Interviewer: Let's begin with the target surface that the binder covers. It is built mostly from loops, with a short helical stretch, and it mixes aromatic, small nonpolar and charged residues. The target is an N-acetylmuramoyl-L-alanine amidase from Streptomycetaceae, an enzyme class that cuts bacterial cell-wall peptidoglycan. The binder is a 63-residue minibinder.
Target: MSRYREAAWLPLPENTTQPHITPTQLILHSAAAPWSPKRLRDFWNERGVTTESHFGVGYDGAVGQFMDTHVRADANASANNRAISVESAADTRNSDPWTPDQIDTLVEIMVWAHREHGIPARICRSETDPGFGVHRMFRKWSLDGTECPGKARAEQFTGTVFPRFLETLGGVLEPVVPTVELENLQYGKTNGDVVDLQKALIEHGGKIPAGATGYYGDQTRAAVAAFQRKQGWTGPAADGIPGVETCKRLNLRVA
Starting binder: MRRFEDFTPDEKREALKKLRAFEAALRKFGGDPEAAANMAGIPAENADNFLEIYRYYRRRRRF

Predicted starting complex, target first:
Amino acid sequence: MSRYREAAWLPLPENTTQPHITPTQLILHSAAAPWSPKRLRDFWNERGVTTESHFGVGYDGAVGQFMDTHVRADANASANNRAISVESAADTRNSDPWTPDQIDTLVEIMVWAHREHGIPARICRSETDPGFGVHRMFRKWSLDGTECPGKARAEQFTGTVFPRFLETLGGVLEPVVPTVELENLQYGKTNGDVVDLQKALIEHGGKIPAGATGYYGDQTRAAVAAFQRKQGWTGPAADGIPGVETCKRLNLRVA
Amino acid sequence: MRRFEDFTPDEKREALKKLRAFEAALRKFGGDPEAAANMAGIPAENADNFLEIYRYYRRRRRF
């Protein structure tokens, strides 16, 4: 039985009839309604409605739990069998940001889920990758895509919610994970993404005598190739040009 | 968006769940199809198409 102690227990009938799951993901949503957890529960409980979430978070940060987190909720399409779902009050266009109270509550739920289920403290890198995310991140978390939770909240997730979650865990306080574009990480380029790459290489033991200059030259190419070889890669997979997996292992998010 | 008949059986069941949530949301939002689509988790630009699908299934089920 996995109930978040700080949530009001507002069970749906589906809590006793849906299949058992072992969650590896937690996905944040906007409800497109400015409703309290109780009122959101009442909507999920209307006749004929067979979609639901595990949690609802009101504008004031009040939290209700509608489903045990070992029970499947039908909010995430391809991820229904592995994801905890959290709905949050929003305007009817899903256009507004989370309130400070909502952010506090979302962080607390994420910390609880990490501790209760062992969900890794990272942003999901694919639709099946264990971790945390927002609904719009992967098309398969919906039927062919969604804008939920809205652009403002997606930006808050990476810029505020997830960093604060890491800080609250009391582990290594990581700076915001830099986001880079692969097209900026090419031989001969000069830009800020190259600075972020060079810093990440140095932190992982890479040798760049000139330092994090922002210029992708021979020293940077050699350091990338050396890091790729340390990952067990050879030949074209260790060519000194970073792909998505190289960046992920360097703690860089690819845009 | 793919056509409903091109969905797998599981995807059809998920789509019908969203259609029913869309119907319930229309009642809550005064017939505003964009708001209802957002609540049901379907693309708002497809709200008019979902409304036509809803009316088609409603007539077949003789509500």
């Amino acid at each position: 039985m996995s109930r978040y102690r700080e949530a009001a227990w507002l069970p749906l009938p589906e809590n006793t009839t849906q299949p058992h799951i072992t969650p590896t993901q937690l996905i944040l949503h906007s409800a497109a309604a400015p409703w309290s957890p109780k009122r959101l529960r009442d909507f999920w409980n209307e006749r004929g409605v067979t979609t639901e979430s595990h949690f609802g978070v009101g504008y004031d940060g009040a939290v209700g739990q509608f489903m045990d987190t070992h029970v499947r909720a039908d909010a995430n399409a391809s991820a229904n069998n592995r994801a905890i779902s959290v709905e949050s009050a929003a305007d009817t266009r899903n256009s507004d940001p989370w309130t400070p109270d909502q952010i506090d509550t979302l962080v607390e739920i994420m910390v609880w889920a990490h501790r209760e289920h062992g969900i890794p403290a990272r942003i999901c890198r694919s639709e099946t990758d264990p971790g945390f995310g927002v609904h719009r991140m992967f098309r398969k978390w919906s039927l062919d895509g969604t804008e939920c939770p809205g652009k403002a909240r997606a930006e808050q997730f990476t810029g505020t919610v997830f960093p604060r979650f890491l800080e609250t865990l009391g582990g290594v306080l990581e700076p915001v994970v830099p986001t880079v574009e692969l097209e900026n990480l090419q031989y001969g380029k000069t830009n800020g993404d190259v600075v972020d790459l060079q810093k990440a290489l140095i932190e992982h033991g890479g040798k760049i005598p000139a330092g994090a200059t922002g210029y992708y030259g021979d020293q940077t190419r050699a350091a990338v190739a050396a890091f790729q070889r340390k990952q067990g890669w050879t030949g074209p997979a260790a060519d000194g040009i970073p792909g998505v997996e190289t960046c992920k292992r360097l703690n860089l998010r690819v845009a | 968006m793919r056509r409903f008949e091109d969905f797998t059986p599981d995807e059809k069941r998920e789509a019908l769940k969203k259609l029913r949530a869309f119907e319930a949301a229309l009642r809550k939002f005064g017939g505003d199809p964009e708001a209802a689509a957002n609540m049901a988790g379907i693309p708002a630009e497809n709200a008019d198409n979902f409304l036509e699908i809803y009316r088609y299934y409603r007539r077949r089920r003789r509500f």
How does the starting design sit on that surface?

Designer: Three regions matter. Binder Met39, Lys28 and Phe29 lie over target Trp35, and the first two also reach target Phe43. Binder Arg2 pairs with target Asp144, beside target Leu143, which Glu11 and Lys18 touch. Binder Lys17 pairs with target Asp74, while Asp32 and Glu34 face target Arg93. All of this, structures and effects alike, comes from computational prediction, with each variant judged at its modelled interface; nothing is measured, and whether any design really binds is unknown.

Interviewer: The first variant carries two mutations in helix 1, Glu11Val and Phe29Lys. What happens?

Designer: Together they are expected to reduce affinity, so the starting design remains the incumbent. Glu11 lies against target Leu143, and Phe29 against target Trp35 and Thr92. With both replaced, the model no longer settles on a confident placement. Putting a charge where an aromatic ring met Trp35 may contribute, but the pair can't be separated here.

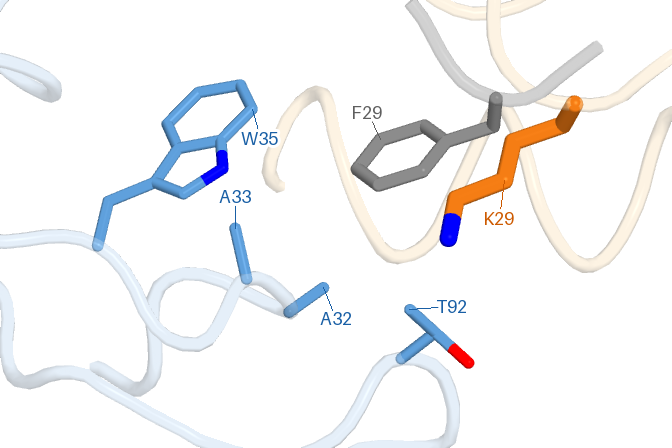
Phe29Lys laid onto the earlier design's pose, with the old side chain gray, the new one orange and target residues Ala32, Ala33, Trp35 and Thr92 blue. These views use one predicted model apiece and draw its polar contacts as dashes; the discussion ignores those that don't recur across predictions.

Interviewer: Now position 11 by itself: Glu11Ser.

Designer: Computed binding goes down, and the incumbent stays. The contact with target Leu143 has no dependable replacement, because again no confident placement emerges. Serine is much smaller than glutamate, so it probably can't cover Leu143 as well.

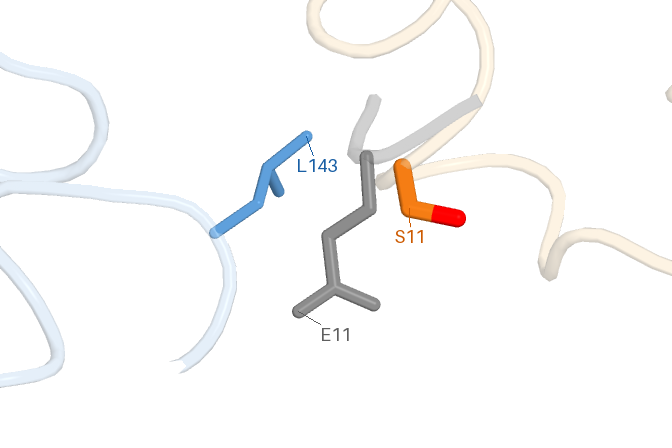
Glu11Ser laid onto the earlier design's pose, beside target Leu143.

Interviewer: Next come Ala15Leu, in helix 1, and Met39Phe, in helix 2, made together.

Designer: This variant is expected to enhance affinity by a large margin, and it becomes the incumbent. Ala15 had only a marginal contact with target Leu143; Leu15 rests firmly against it. Met39 touched target Trp35 and Phe43, and Phe39 keeps both while adding Ala32, Ala33 and Leu40. Larger nonpolar side chains likely bury more of this greasy surface, though the gain can't be divided between the two.

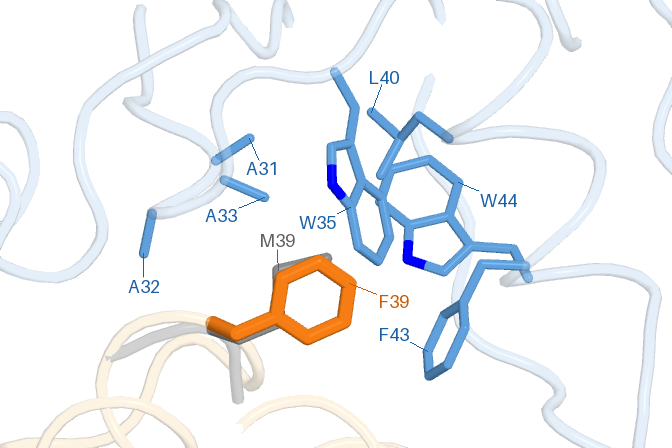
Met39Phe in the binder, among target residues Ala31, Ala32, Ala33, Trp35, Leu40, Phe43 and Trp44.

Interviewer: What about its neighbor in helix 2, Asn38Met?

Designer: Predicted affinity is about level, so the mutation is not carried forward. Asn38 hydrogen-bonds to the backbone of target Thr92. Met38 gives that up and lies against target Arg93 and Asn94 instead. One kind of contact seems to pay for the other.

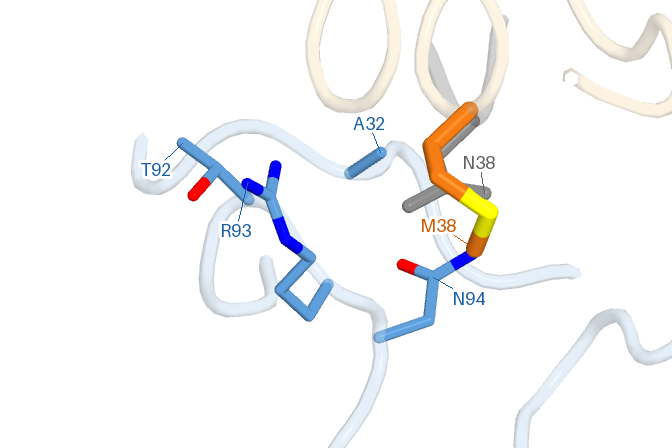
Asn38Met in the binder, near target Ala32, Thr92, Arg93 and Asn94.

Interviewer: Back to helix 1, with Lys17Arg and Arg27Asn in one variant.

Designer: Computed binding drops sharply, and the incumbent stands. Lys17 has salt bridges to target Glu52 and Asp74 and also touches Thr50; Arg17 keeps only the Asp74 bridge. Nearby, binder Glu14 loses its hydrogen bond to the backbone of target Ala77. Position 27 has no steady target contact before or after. The losses therefore point toward position 17, but the pairing leaves that unproven. Both side chains there are positive, so charge alone doesn't explain the drop.

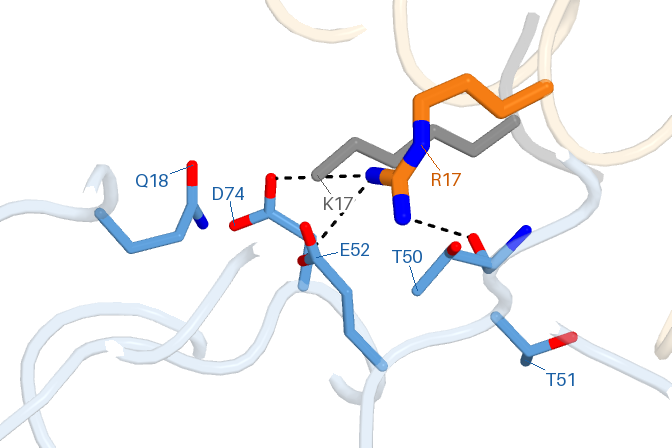
Lys17Arg in the binder, near target Gln18, Thr50, Thr51, Glu52 and Asp74.

Interviewer: Position 27 changes again, this time with its neighbor: Arg27Ala plus Lys28Asn.

Designer: This pair is expected to enhance affinity, and it is carried forward. Lys28 touched target Phe43 but sat close to target Arg39, another positive charge. Asn28 is neutral and lies against both Trp35 and Phe43. Relief from that repulsion is a reasonable inference. Residue 27 still makes no steady contact, and its share is unknown.

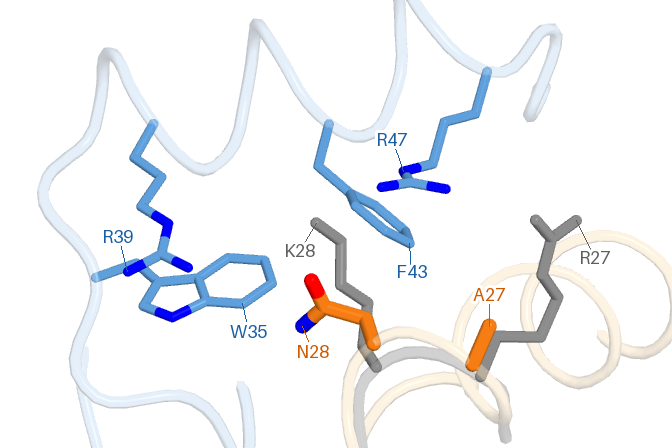
Lys28Asn and Arg27Ala in the binder, near target Trp35, Arg39, Phe43 and Arg47.

Interviewer: In helix 2, consider Glu34Pro.

Designer: Computed binding goes down, so Glu34 is retained. It forms a salt bridge with target Arg93, whereas Pro34 has no steady contact with the target. Proline carries no side-chain charge to answer the arginine, which probably accounts for at least part of the loss.

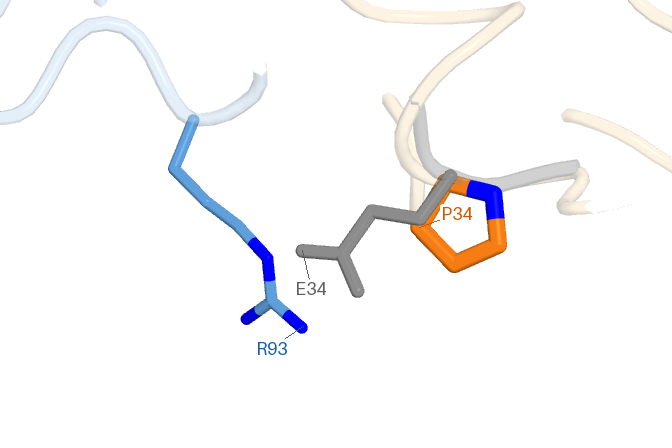
Glu34Pro in the binder, facing target Arg93.

Interviewer: And in the loop before helix 1, Phe7Leu?

Designer: The variant is expected to reduce affinity, and the incumbent keeps its phenylalanine. Phe7 lies on target Leu143; Leu7 makes no steady contact. Binder Arg2 also loses its backbone hydrogen bond to target Asp144, and Asn28 loses its touch on Trp35. The smaller, non-aromatic side chain likely covers less of Leu143.

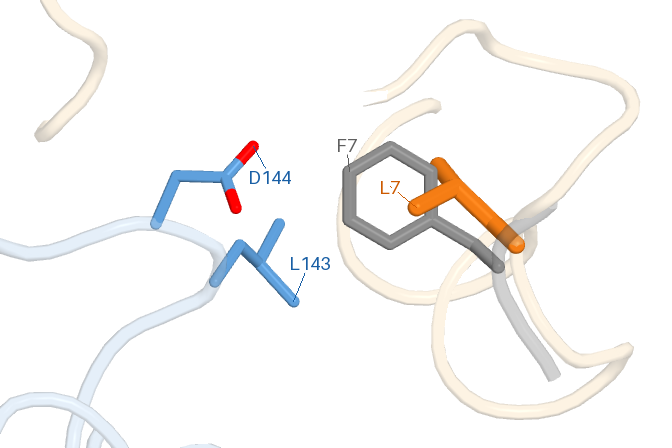
Phe7Leu in the binder, near target Leu143 and Asp144.

Interviewer: Mid-helix 1 has a small residue. What does Ala21Val do?

Designer: Computed binding goes up, and Val21 joins the incumbent. Ala21 only grazed target Val49 and Thr51, while Val21 settles against target Phe43. There are costs, including the hydrogen bond from Glu14 to target Asn80. Still, the added nonpolar bulk against an aromatic ring plausibly outweighs them.

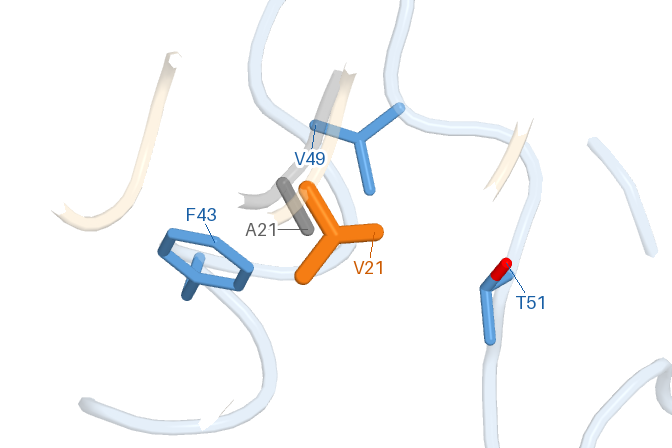
Ala21Val in the binder, near target Phe43, Val49 and Thr51.

Interviewer: Position 39 comes up once more, now as Phe39Ile.

Designer: Predicted affinity falls heavily, and Phe39 stays. Phenylalanine spans target Ala31, Ala32, Ala33, Trp35 and Phe43; isoleucine holds only the last two. A new salt bridge between binder Asp32 and target Arg93 doesn't make up for it. Isoleucine is nonpolar too, so the missing size and aromatic ring are the likelier problem.

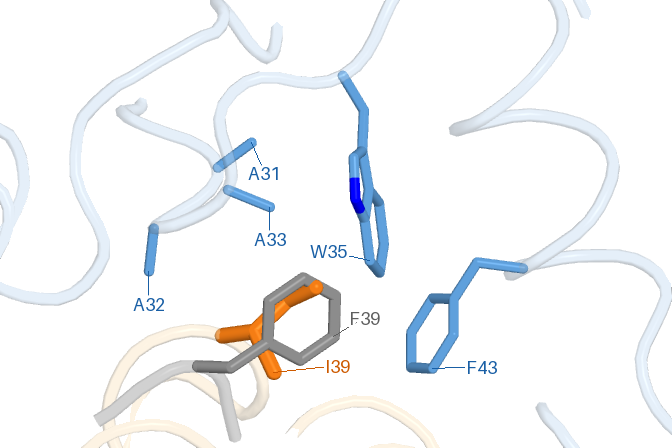
Phe39Ile in the binder, among target Ala31, Ala32, Ala33, Trp35 and Phe43.

Interviewer: Helix 1 again: Glu14Tyr.

Designer: Computed binding is essentially unchanged, and the incumbent keeps Glu14. That residue rests on target Leu143. Tyr14 does too, and adds target Asp74 and Ala77 along with a hydrogen bond to Ala77's backbone. The longer contact list brings no predicted benefit, and the contacts don't say why.

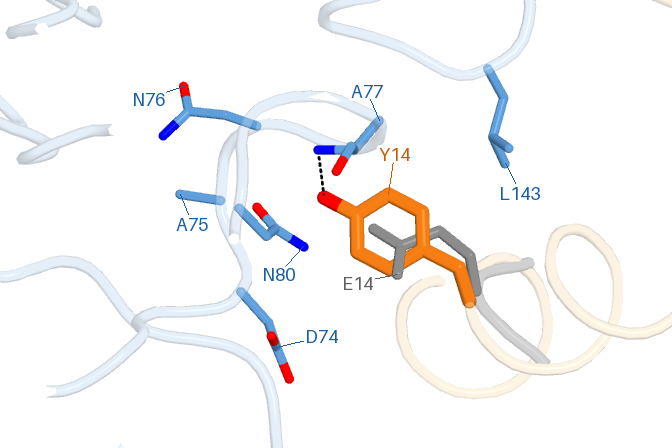
Glu14Tyr in the binder, near target Asp74, Ala75, Asn76, Ala77, Asn80 and Leu143.

Interviewer: Then helix 2, with Ala37Leu.

Designer: This variant is expected to enhance affinity and becomes the incumbent. Oddly, neither Ala37 nor Leu37 steadily touches the target. Elsewhere the changes are mixed: binder Gly41 gains a backbone hydrogen bond to target Thr146, while Arg2 and Arg20 each lose a hydrogen bond to the target's backbone. These contacts don't explain the gain.

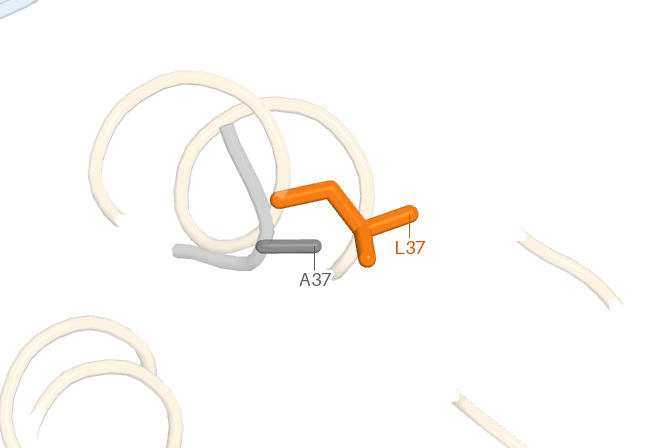
Ala37Leu in the binder, with no target residue close enough to be drawn.

Interviewer: Two distant positions change together next: Arg2Met, in the opening loop, and Phe29Gln, in helix 1.

Designer: Computed binding falls a long way, and neither mutation is kept. Arg2 has a salt bridge and a backbone hydrogen bond to target Asp144; Met2 has no steady contact. Phe29 lies on target Ala33 and Trp35, while Gln29 instead hydrogen-bonds to the backbone of Ala32. Losing the positive charge opposite Asp144 probably hurts, but the variant doesn't show how much each mutation costs.

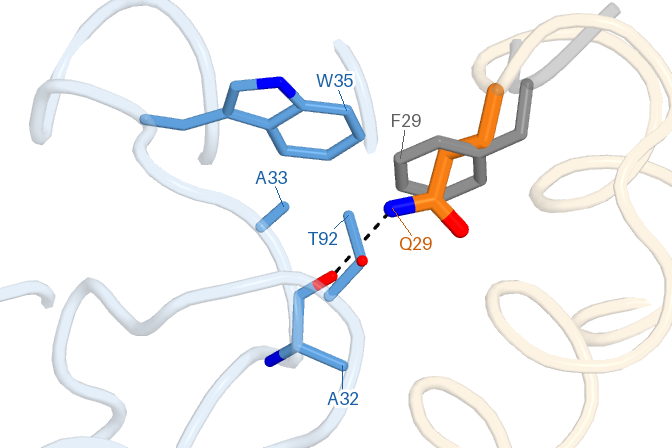
Phe29Gln in the binder, near target Ala32, Ala33, Trp35 and Thr92.

Interviewer: Another pair, both in loops: Met1Tyr and Pro43Val.

Designer: The pair is expected to reduce affinity, and the incumbent holds. Met1 touches target Asp144, but Tyr1 makes no steady contact. Pro43 lies on target Gly145 and Thr146, and Val43 keeps only Thr146. Arg2 also loses its salt bridge to Asp144, a likely cost in charge pairing. Which mutation is responsible stays open.

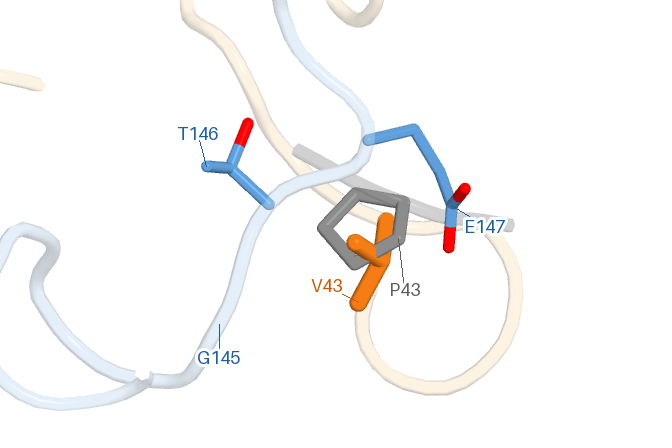
Pro43Val in the binder, near target Gly145, Thr146 and Glu147.

Interviewer: And Phe7Tyr, which keeps a ring at position 7?

Designer: Predicted affinity barely moves, so Phe7 remains. Both rings lie on target Leu143 and Asp144, and Tyr7 adds a hydrogen bond to Asp144. Meanwhile Met1 loses its contact with Asp144, and Arg2 its backbone hydrogen bond there. The gain and the losses may roughly cancel.

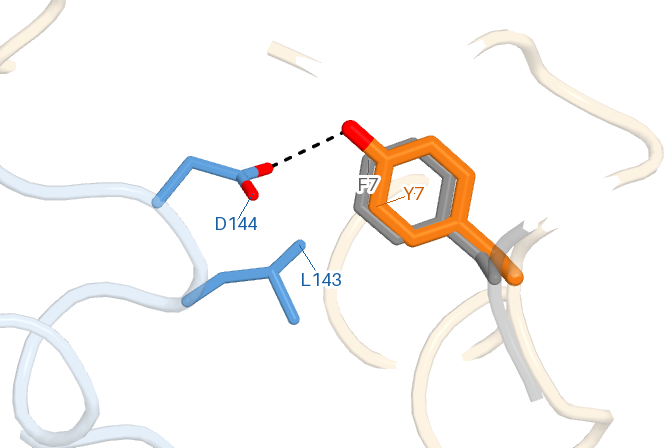
Phe7Tyr in the binder, near target Leu143 and Asp144.

Interviewer: Which design stands at the end, and how does it compare with the start?

Designer: The Ala37Leu variant is the overall best, and its computed binding is far above the starting design's. It carries Ala15Leu, Ala21Val, Arg27Ala, Lys28Asn, Ala37Leu and Met39Phe.
Final binder: MRRFEDFTPDEKRELLKKLRVFEAALANFGGDPEAALNFAGIPAENADNFLEIYRYYRRRRRF

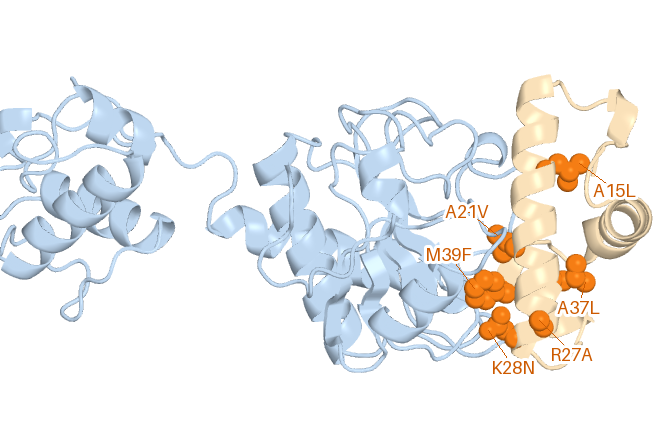
The whole final complex, with the target pale blue, the binder pale orange and the side chains that differ from the start as orange spheres.

Interviewer: So what does this target want from a binder?

Designer: The predictions favor a nonpolar center over target Trp35 and Phe43. Position 39 wants a phenylalanine that also reaches the alanines at 31 to 33; isoleucine falls well short. Position 21 does better with valine than alanine. Position 28 seems to suit a neutral asparagine better than a lysine near target Arg39, though that change came with Arg27Ala. Phe29 looks worth keeping, but both polar replacements were tested alongside other mutations.

Around target Leu143, position 7 needs an aromatic ring, with phenylalanine and tyrosine level and leucine worse. Glu11 should stay, since serine alone lowers the prediction. Leu15 adds nonpolar cover, though it arrived together with Phe39.

Charges belong at the edges, opposite their partners: Glu34 facing target Arg93, and probably Arg2 facing Asp144 and Lys17 near Asp74, those two resting on paired mutations. Positions 14 and 38 tolerate quite different side chains. Leu37 helps for reasons the contacts don't reveal.

What to avoid, then, is shrinking the side chains that cover Leu143 or the alanines, removing the charge that answers Arg93, and assuming that more contacts always mean stronger predicted binding.